Antibody Fv variants against a bacterial YCII-related domain-containing protein

This site on a bacterial YCII-related domain-containing protein asked a binder to cover hydrophobic surface while accommodating charges of both signs. A helical stretch displayed leucine, proline, alanine and tyrosine alongside an aspartate and a lysine. Nearby lay two methionines and an acidic loop, whose carboxylates and backbone groups would be costly to take out of water without polar partners.

Target sequence: MTTLFAIHALDRDGALPVRLAHYDAHKAFLSDTSAHGVRIVMSGPLMSDDGEAMIGSLFLVEAPDRSHVEAFNRADPFHAAGIWRAVTITRFLRRQG

Starting Fv: VH: EVQLVQSGAEVKKPGASVKVSCKASGYTFTYSSIHWVRQAPGQGLEWIGGINLFNLRPFYRRKFQGRVTMTADTSTSTVYMELSSLRSEDTAVYYCARSPAYFSPLRYWGQGTLVTVSS VL: DVQVTQSPSSLSASVGDRVTITCRSSESINPGGWPYLVSWYLHKPGKAPQLLIYEDSVRASGVPDRFSGSGSGTDFTLTISSLQPEDFATYYCQQGDDDTSTFGQGTKVEIK

Structure prediction before any mutation:
Amino acid sequence: MTTLFAIHALDRDGALPVRLAHYDAHKAFLSDTSAHGVRIVMSGPLMSDDGEAMIGSLFLVEAPDRSHVEAFNRADPFHAAGIWRAVTITRFLRRQG
Amino acid sequence: EVQLVQSGAEVKKPGASVKVSCKASGYTFTYSSIHWVRQAPGQGLEWIGGINLFNLRPFYRRKFQGRVTMTADTSTSTVYMELSSLRSEDTAVYYCARSPAYFSPLRYWGQGTLVTVSS
Amino acid sequence: DVQVTQSPSSLSASVGDRVTITCRSSESINPGGWPYLVSWYLHKPGKAPQLLIYEDSVRASGVPDRFSGSGSGTDFTLTISSLQPEDFATYYCQQGDDDTSTFGQGTKVEIK
Repeated sequence: MTTLFAIHALDRDGALPVRLAHYDAHKAFLSDTSAHGVRIVMSGPLMSDDGEAMIGSLFLVEAPDRSHVEAFNRADPFHAAGIWRAVTITRFLRRQG
Repeated sequence: EVQLVQSGAEVKKPGASVKVSCKASGYTFTYSSIHWVRQAPGQGLEWIGGINLFNLRPFYRRKFQGRVTMTADTSTSTVYMELSSLRSEDTAVYYCARSPAYFSPLRYWGQGTLVTVSS
Repeated sequence: DVQVTQSPSSLSASVGDRVTITCRSSESINPGGWPYLVSWYLHKPGKAPQLLIYEDSVRASGVPDRFSGSGSGTDFTLTISSLQPEDFATYYCQQGDDDTSTFGQGTKVEIK
């Protein structure tokens, strides 16, 4: 796995209770990503500025190509739950970290 | 805006139980966890446990497992901590504190409840 | 359980001094494979603790710029760049995740 991708997913308005309802399924999904051919380099919720609410998801993943990343994103329980209003997948070149 | 108001001071004998309440306002009650932290005289802060208010699942520090029960009444936005089999070492100020659900930072704190256990 | 150790346990400093408090944890990753996060608190007698820093280095709202947090893995630092008279207090680090928390034993900061 040699190519990095950033997944930037913003929640729809009012999604927080739905996100909380699927949080455990999401954690379980992330615990083993080998079935999708991706490796998570880092991930976490995007937060409101006051730190009180999760408002999205951010992932940095290694994958063979974009289609693996798209399949991984679609398999996330958060995707099926309709939490995200906007998902952007962008190739990333690591300079530092 | 966010407030946590605790019940008043308690004096108990060894072997008794105490139940401290923490009433929340100013935020959506079920999007948070309430934690309990105590400080005995001359000691540091000690985390006891908490309750995730979205799923009502309590989680306890192992030291307190079997002696502590945390519950919530969502209709009154109130959380309770009950500590049983009290000993003199349980004399402390007990704080409730709020974090967002599934996070650990304790941004908002109650005023504290002094529990005195004396023979 | 994660063990968290602060140093020093106490210190004396003058107004204007740079103060550094360290926090070391026994583990950086929880059993689920996620990193623990560090928060820092200020506590004065008779008052509730006050959150200063969360997520290792993020300053809480309303906390003065002189407070900063840094670190990674198992070693974390709270720095007060220019100590003020109101900063005498006991400082605690806290390491936790979504359902586990541990406080350090505290660092008492006394102003000369």

All structures and binding effects were evaluated by computer modelling, and none was measured. Binder residues are labelled heavy or light, and the rest belong to the target. Numbering is sequential along each chain and follows no antibody scheme.

In the starting design, the first lead, heavy Y31, F54, A101 and Y102 gathered around target L20 and its helical neighbours, while heavy F103 lay against M47 and M54. At the acidic loop, heavy R98 and R107 formed salt bridges with E52, heavy P100 rested against it, and heavy R107 hydrogen-bonded to the D50 backbone. Light W34 covered Y23 and K27, and light D98 paired with the K27 charge.

Heavy R98S + Y108F decreased predicted affinity relative to the starting design. Heavy R98, in CDR-H3, had made a salt bridge with E52, which heavy Y108 only grazed. The mutant could not be placed reliably on the target, so its contacts were unknown. Removing a positive charge beside the acidic loop was the likelier cause, although the substitutions were not separated.

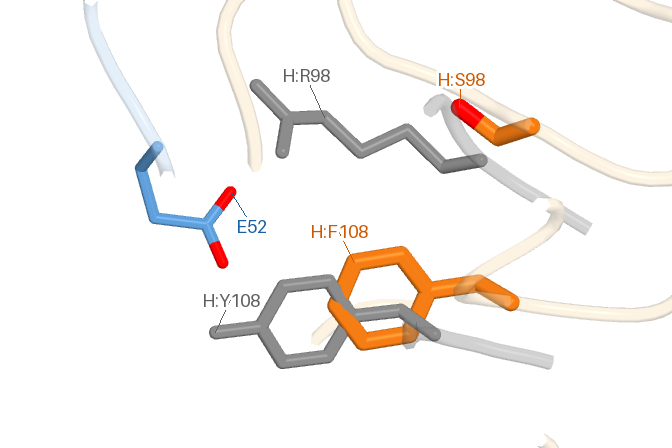
Heavy R98S + Y108F near target E52, with old side chains in gray, new ones in orange and target residues in blue. Each close-up shows one of several predicted models, with close polar atoms joined by dashes; only those that persist from model to model count as bonds in the text.

Heavy Y102M + light G32D was predicted to help binding, and this mutant became the current lead. Methionine at heavy 102 kept the tyrosine's contacts with L20 and Y23 and also reached M54. In CDR-L1, where the glycine had made no steady contact, light D32 lay against K27 and formed a salt bridge with it. Light W34 also gained contact with L30. A second carboxylate for the lysine was a plausible source of the gain, but either substitution could have contributed.

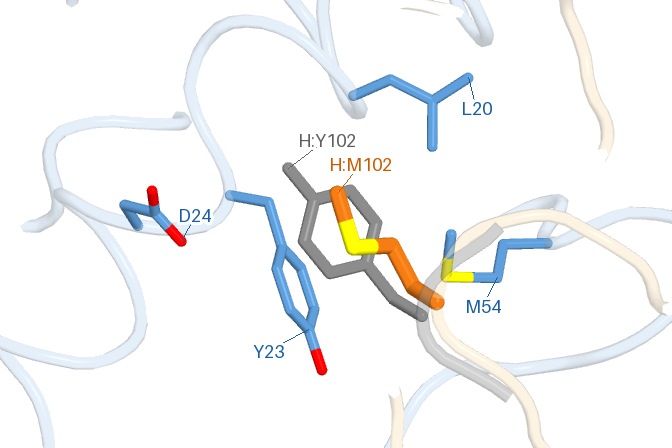
Heavy Y102M with target L20, Y23, D24 and M54.

Following heavy R107N + Y108K, the Fv was expected to bind less tightly than the current lead. Heavy R107 had engaged both the D50 backbone and the E52 charge, whereas the shorter, neutral asparagine managed only a hydrogen bond to E52. Lysine at heavy 108 lost the tyrosine's faint contact with E52 and found no steady partner. Moving the positive charge one position along apparently could not replace a well-placed arginine.

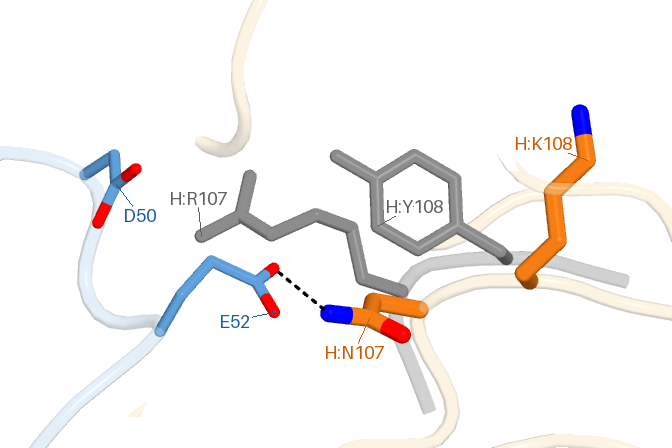
Heavy R107N + Y108K with target D50 and E52.

With heavy S32F + M102Y, computed binding went up sharply, and the mutant became the current lead, carrying light D32 forward. In CDR-H1, heavy S32 had no steady contact, and the phenylalanine only brushed E52. The restored heavy Y102 still lay against L20 and Y23 but gave up M54, and light W34 lost L30. These contacts did not explain so large a gain. The aromatic rings may have helped to shape the binder's loops, but neither substitution was tested alone.

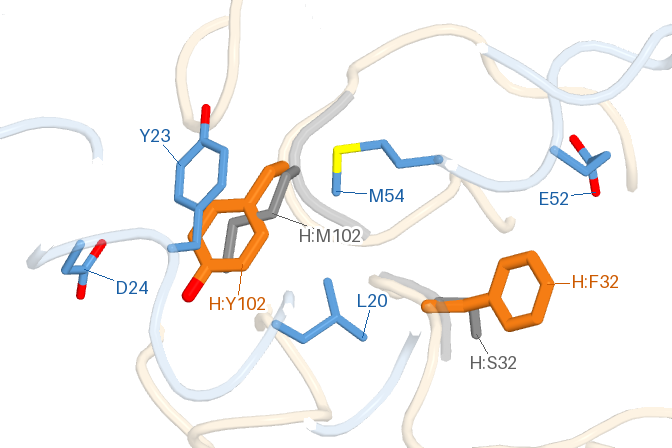
Heavy S32F + M102Y with target L20, Y23, D24, E52 and M54.

For heavy P100Y + light Y54H, modelled binding deteriorated greatly. Heavy P100 had rested against E52, and the tyrosine met G51 instead. Light Y54, a framework residue, had hydrogen-bonded to the D50 backbone and lain against G51, and the histidine did neither. Heavy F103 also lost M54, heavy R107 lost its bond to D50, and light D32 no longer packed against K27. The spread of losses suggested that changing both residues at the acidic loop had unsettled the wider interface.

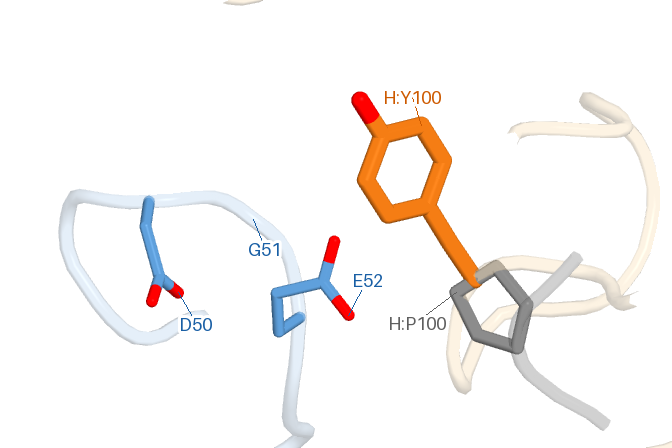
Heavy P100Y with target D50, G51 and E52.

Light D98F was a predicted regression from the current lead. The CDR-L3 aspartate had formed a salt bridge with K27, which the phenylalanine scarcely reached. As a single substitution, it indicated that this carboxylate was useful even with light D32 already paired to the same lysine.

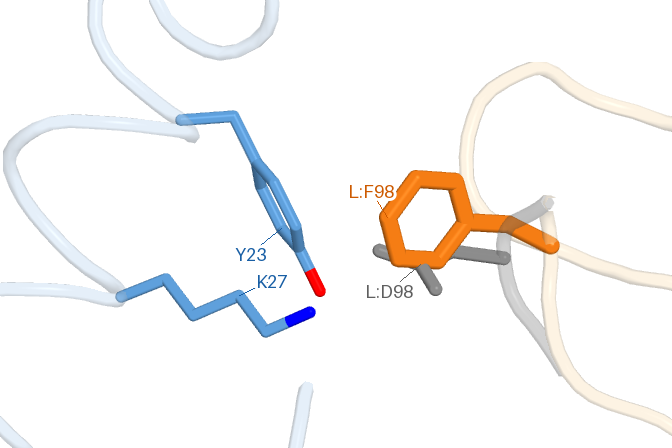
Light D98F with target Y23 and K27.

Heavy P105H increased predicted affinity and was carried into the current lead. The CDR-H3 proline had made no steady target contact, while the histidine hydrogen-bonded to the G51 backbone and to E52. An imidazole can donate hydrogen bonds, which proline cannot, so it probably suited a loop rich in acceptors.

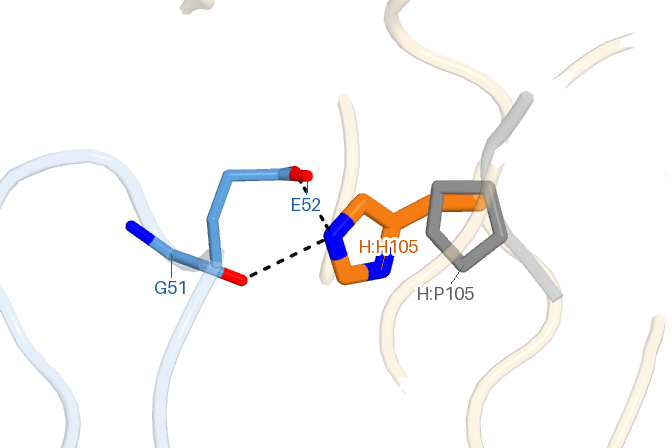
Heavy P105H with target G51 and E52.

Heavy F54W + P100L strongly hindered binding in the model. In CDR-H2, heavy F54 had covered P17, L20 and A21, but the larger tryptophan kept only L20. Leucine at heavy 100 still touched E52, yet heavy H105 lost its hydrogen bonds to G51 and E52, and heavy Y31 lost L20. New contacts from heavy A101 to L20 and heavy Y102 to D24 did not compensate. The added bulk may have shifted how the heavy chain sat on the target.

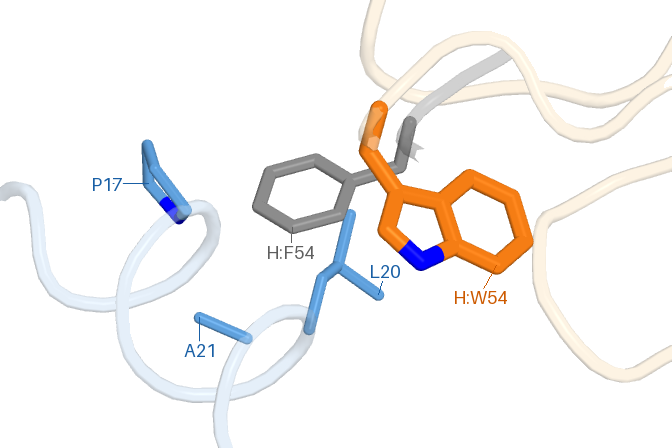
Heavy F54W with target P17, L20 and A21.

After heavy H105L + light D32E, the Fv was predicted to bind less tightly. The leucine side chain could not make the histidine's hydrogen bonds and only skimmed G51 and E52. Glutamate at light 32 preserved the salt bridge with K27 but not the aspartate's close packing, and light Y54 ceased to pack against G51. The result fitted a preference for a hydrogen-bonding group at heavy 105, although the longer acid may have shared the blame.

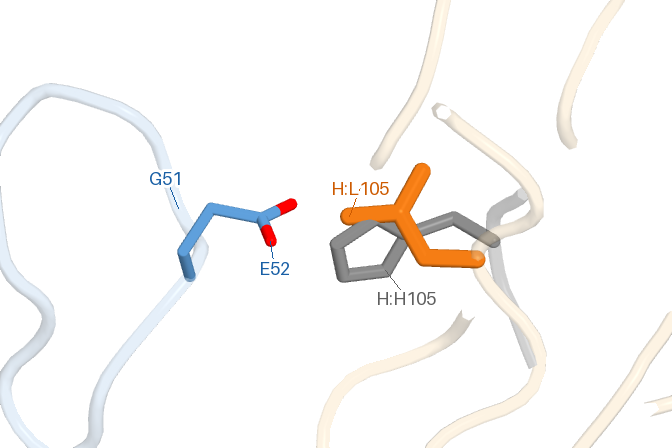
Heavy H105L with target G51 and E52.

With heavy P100N + light D32E, predicted binding went down steeply. The asparagine kept the proline's contact with E52 and added a hydrogen bond to the G51 backbone. However, heavy H105 lost its bonds to that loop, and heavy R107 stopped packing against E52. Light E32 again retained only the salt bridge with K27. A new hydrogen bond seemed to be worth little when neighbouring contacts were disturbed, perhaps because CDR-H3 had lost the proline's backbone restraint.

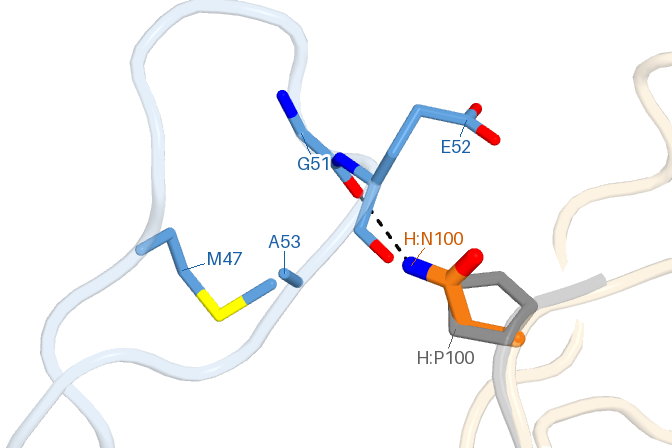
Heavy P100N with target M47, G51, E52 and A53.

For heavy T30M + R98H, computed binding deteriorated markedly. Heavy T30 had only grazed L20, and the methionine made no steady contact. Histidine at heavy 98, shorter than arginine and mostly neutral, lost the salt bridge with E52. The contact of heavy P100 with E52 and the hydrogen bonds of heavy H105 also disappeared, although light W34 gained L30. Together with the earlier serine mutant, this suggested that heavy R98 helped anchor CDR-H3 on the acidic loop.

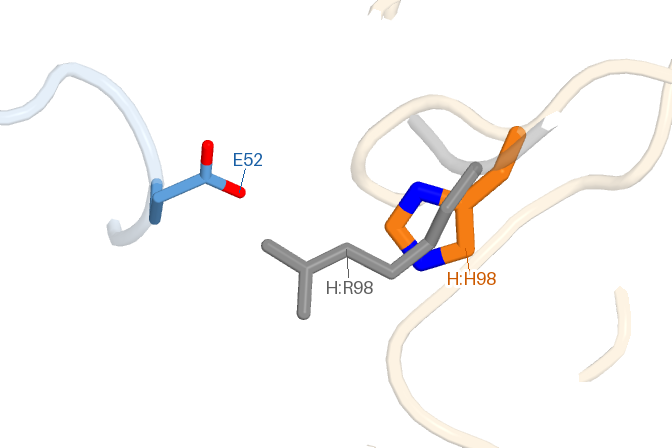
Heavy R98H with target E52.

Heavy R57K gave essentially no predicted change from the current lead, which kept its arginine. In the lead, this CDR-H2 residue formed a salt bridge with D24, whereas the lysine made only marginal contact. Either the bridge contributed little or a nearby positive charge was enough.

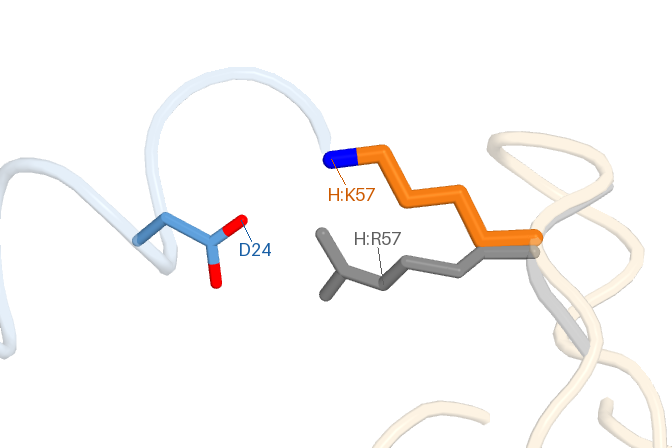
Heavy R57K with target D24.

Heavy Y31V + light W34M greatly decreased predicted affinity. Heavy Y31 had spanned L16, P17 and L20, and the smaller valine lost P17. Light W34 had lain against K27, but the methionine found no steady contact, and light D32 also lost its packing on that lysine. Heavy A101 gained L20. Broad aromatic faces probably suited both the hydrophobic patch and the lysine's aliphatic stem, though the loss could not be divided between them.

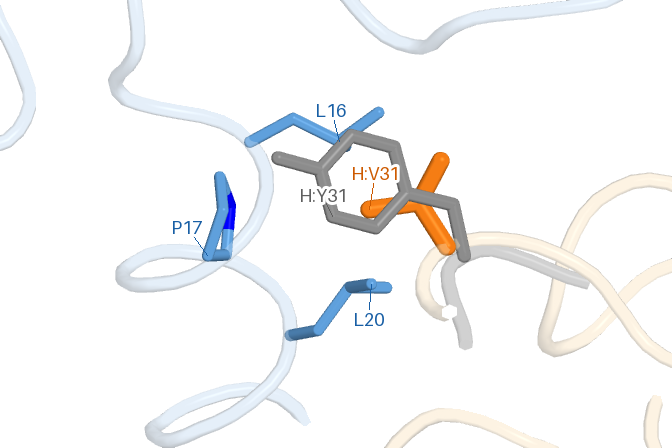
Heavy Y31V with target L16, P17 and L20.

Heavy H105F + Y108R was predicted to hinder binding severely. Phenylalanine kept a ring at heavy 105 but lost the hydrogen bonds to G51 and E52, barely reaching G51. Arginine at heavy 108 lost the tyrosine's slight contact with E52 and, like lysine before it, found no partner. Heavy R107 stopped packing against E52 and light D32 let go of K27, while light W34 picked up L30 and a hydrogen bond to S31. As with leucine, the inference was that heavy 105 benefited from histidine's polar nitrogens more than from bulk.

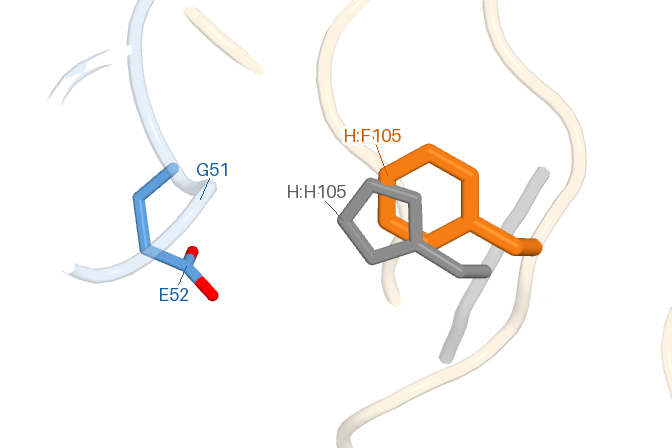
Heavy H105F with target G51 and E52.

Following heavy F54V, the Fv was expected to bind about as tightly as the current lead, and the substitution was not kept. Valine retained L20 but gave up P17 and A21, while heavy Y102 gained a hydrogen bond to the L20 backbone. Covering L20 may have been the main job of heavy 54, or the new bond may have offset the lost surface.

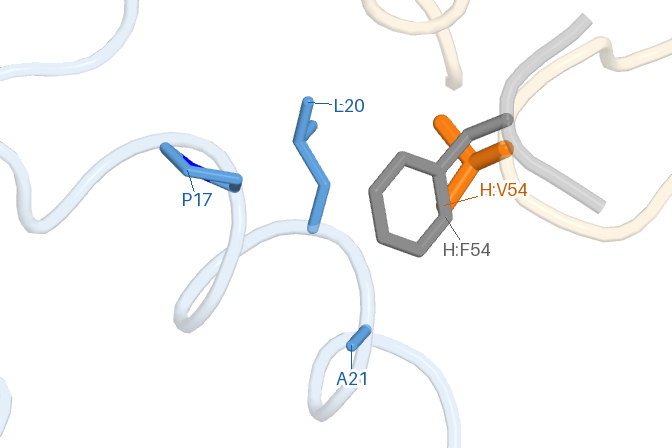
Heavy F54V with target P17, L20 and A21.

With heavy P100M + F103Y, modelled binding fell a long way. Methionine at heavy 100 met G51 in place of E52. Heavy F103 had nestled against M47 and M54, but the tyrosine made no steady contact, possibly because its hydroxyl was poorly accommodated there. Heavy H105 again lost its hydrogen bonds and heavy R107 its packing on E52, while light W34 gained L30. Either substitution could have displaced CDR-H3.

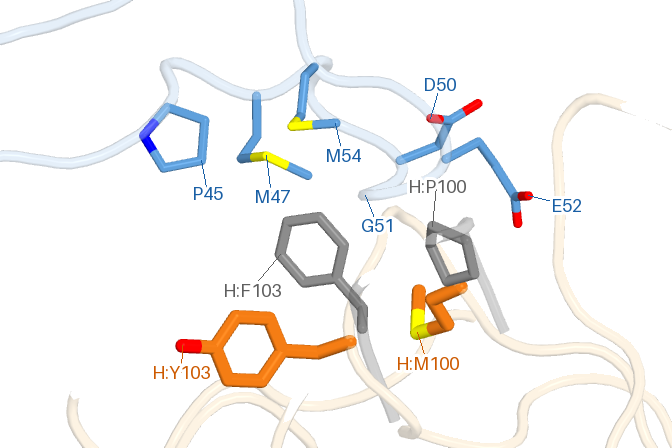
Heavy P100M + F103Y with target P45, M47, D50, G51, E52 and M54.

The best design overall was the lead established by heavy P105H, which differed from the start by heavy S32F + heavy P105H + light G32D. Its predicted binding was far better than that of the starting Fv, and its interface was modelled with confidence.

Final Fv: VH: EVQLVQSGAEVKKPGASVKVSCKASGYTFTYFSIHWVRQAPGQGLEWIGGINLFNLRPFYRRKFQGRVTMTADTSTSTVYMELSSLRSEDTAVYYCARSPAYFSHLRYWGQGTLVTVSS VL: DVQVTQSPSSLSASVGDRVTITCRSSESINPDGWPYLVSWYLHKPGKAPQLLIYEDSVRASGVPDRFSGSGSGTDFTLTISSLQPEDFATYYCQQGDDDTSTFGQGTKVEIK

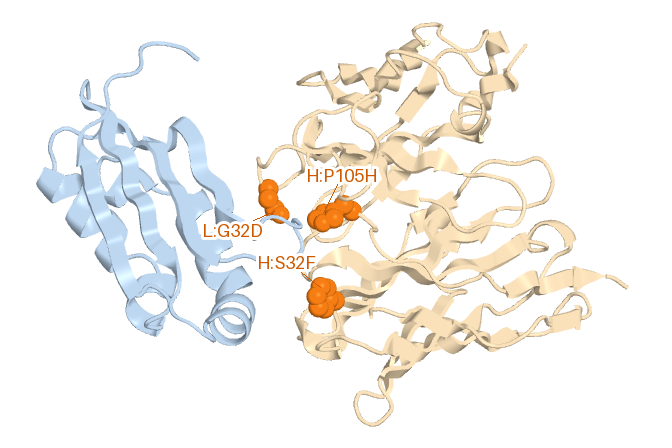
The whole final complex, with the target in pale blue, the binder in pale orange and side chains that differ from the start as orange spheres.

The predictions favored a binder that met the acidic D50 to E52 loop with positive charge and hydrogen-bond donors: arginines at heavy 98 and 107, histidine at heavy 105 and tyrosine at light 54, with proline at heavy 100 probably holding CDR-H3 in shape. At target K27 they favored aspartates at light 32 and 98 beside tryptophan at light 34. The hydrophobic surface was best served by tyrosines at heavy 31 and 102 around L20 and by phenylalanine at heavy 103 against the methionines. Phenylalanine at heavy 32 accompanied a large gain without an evident contact to explain it. Heavy 54 tolerated valine, and heavy 57 tolerated lysine.

The predictions argued against replacing heavy P100, since every mutant that did so fared far worse. They also disfavored shortening the arginines at E52, putting a nonpolar residue at heavy 105 or light 98, and trimming the aromatics at heavy 31 and light 34, and they gave no support to a positive charge at heavy 108. Among these preferences, only those for histidine over proline at heavy 105 and aspartate over phenylalanine at light 98 rested on single substitutions, and the rest were inferred from pairs.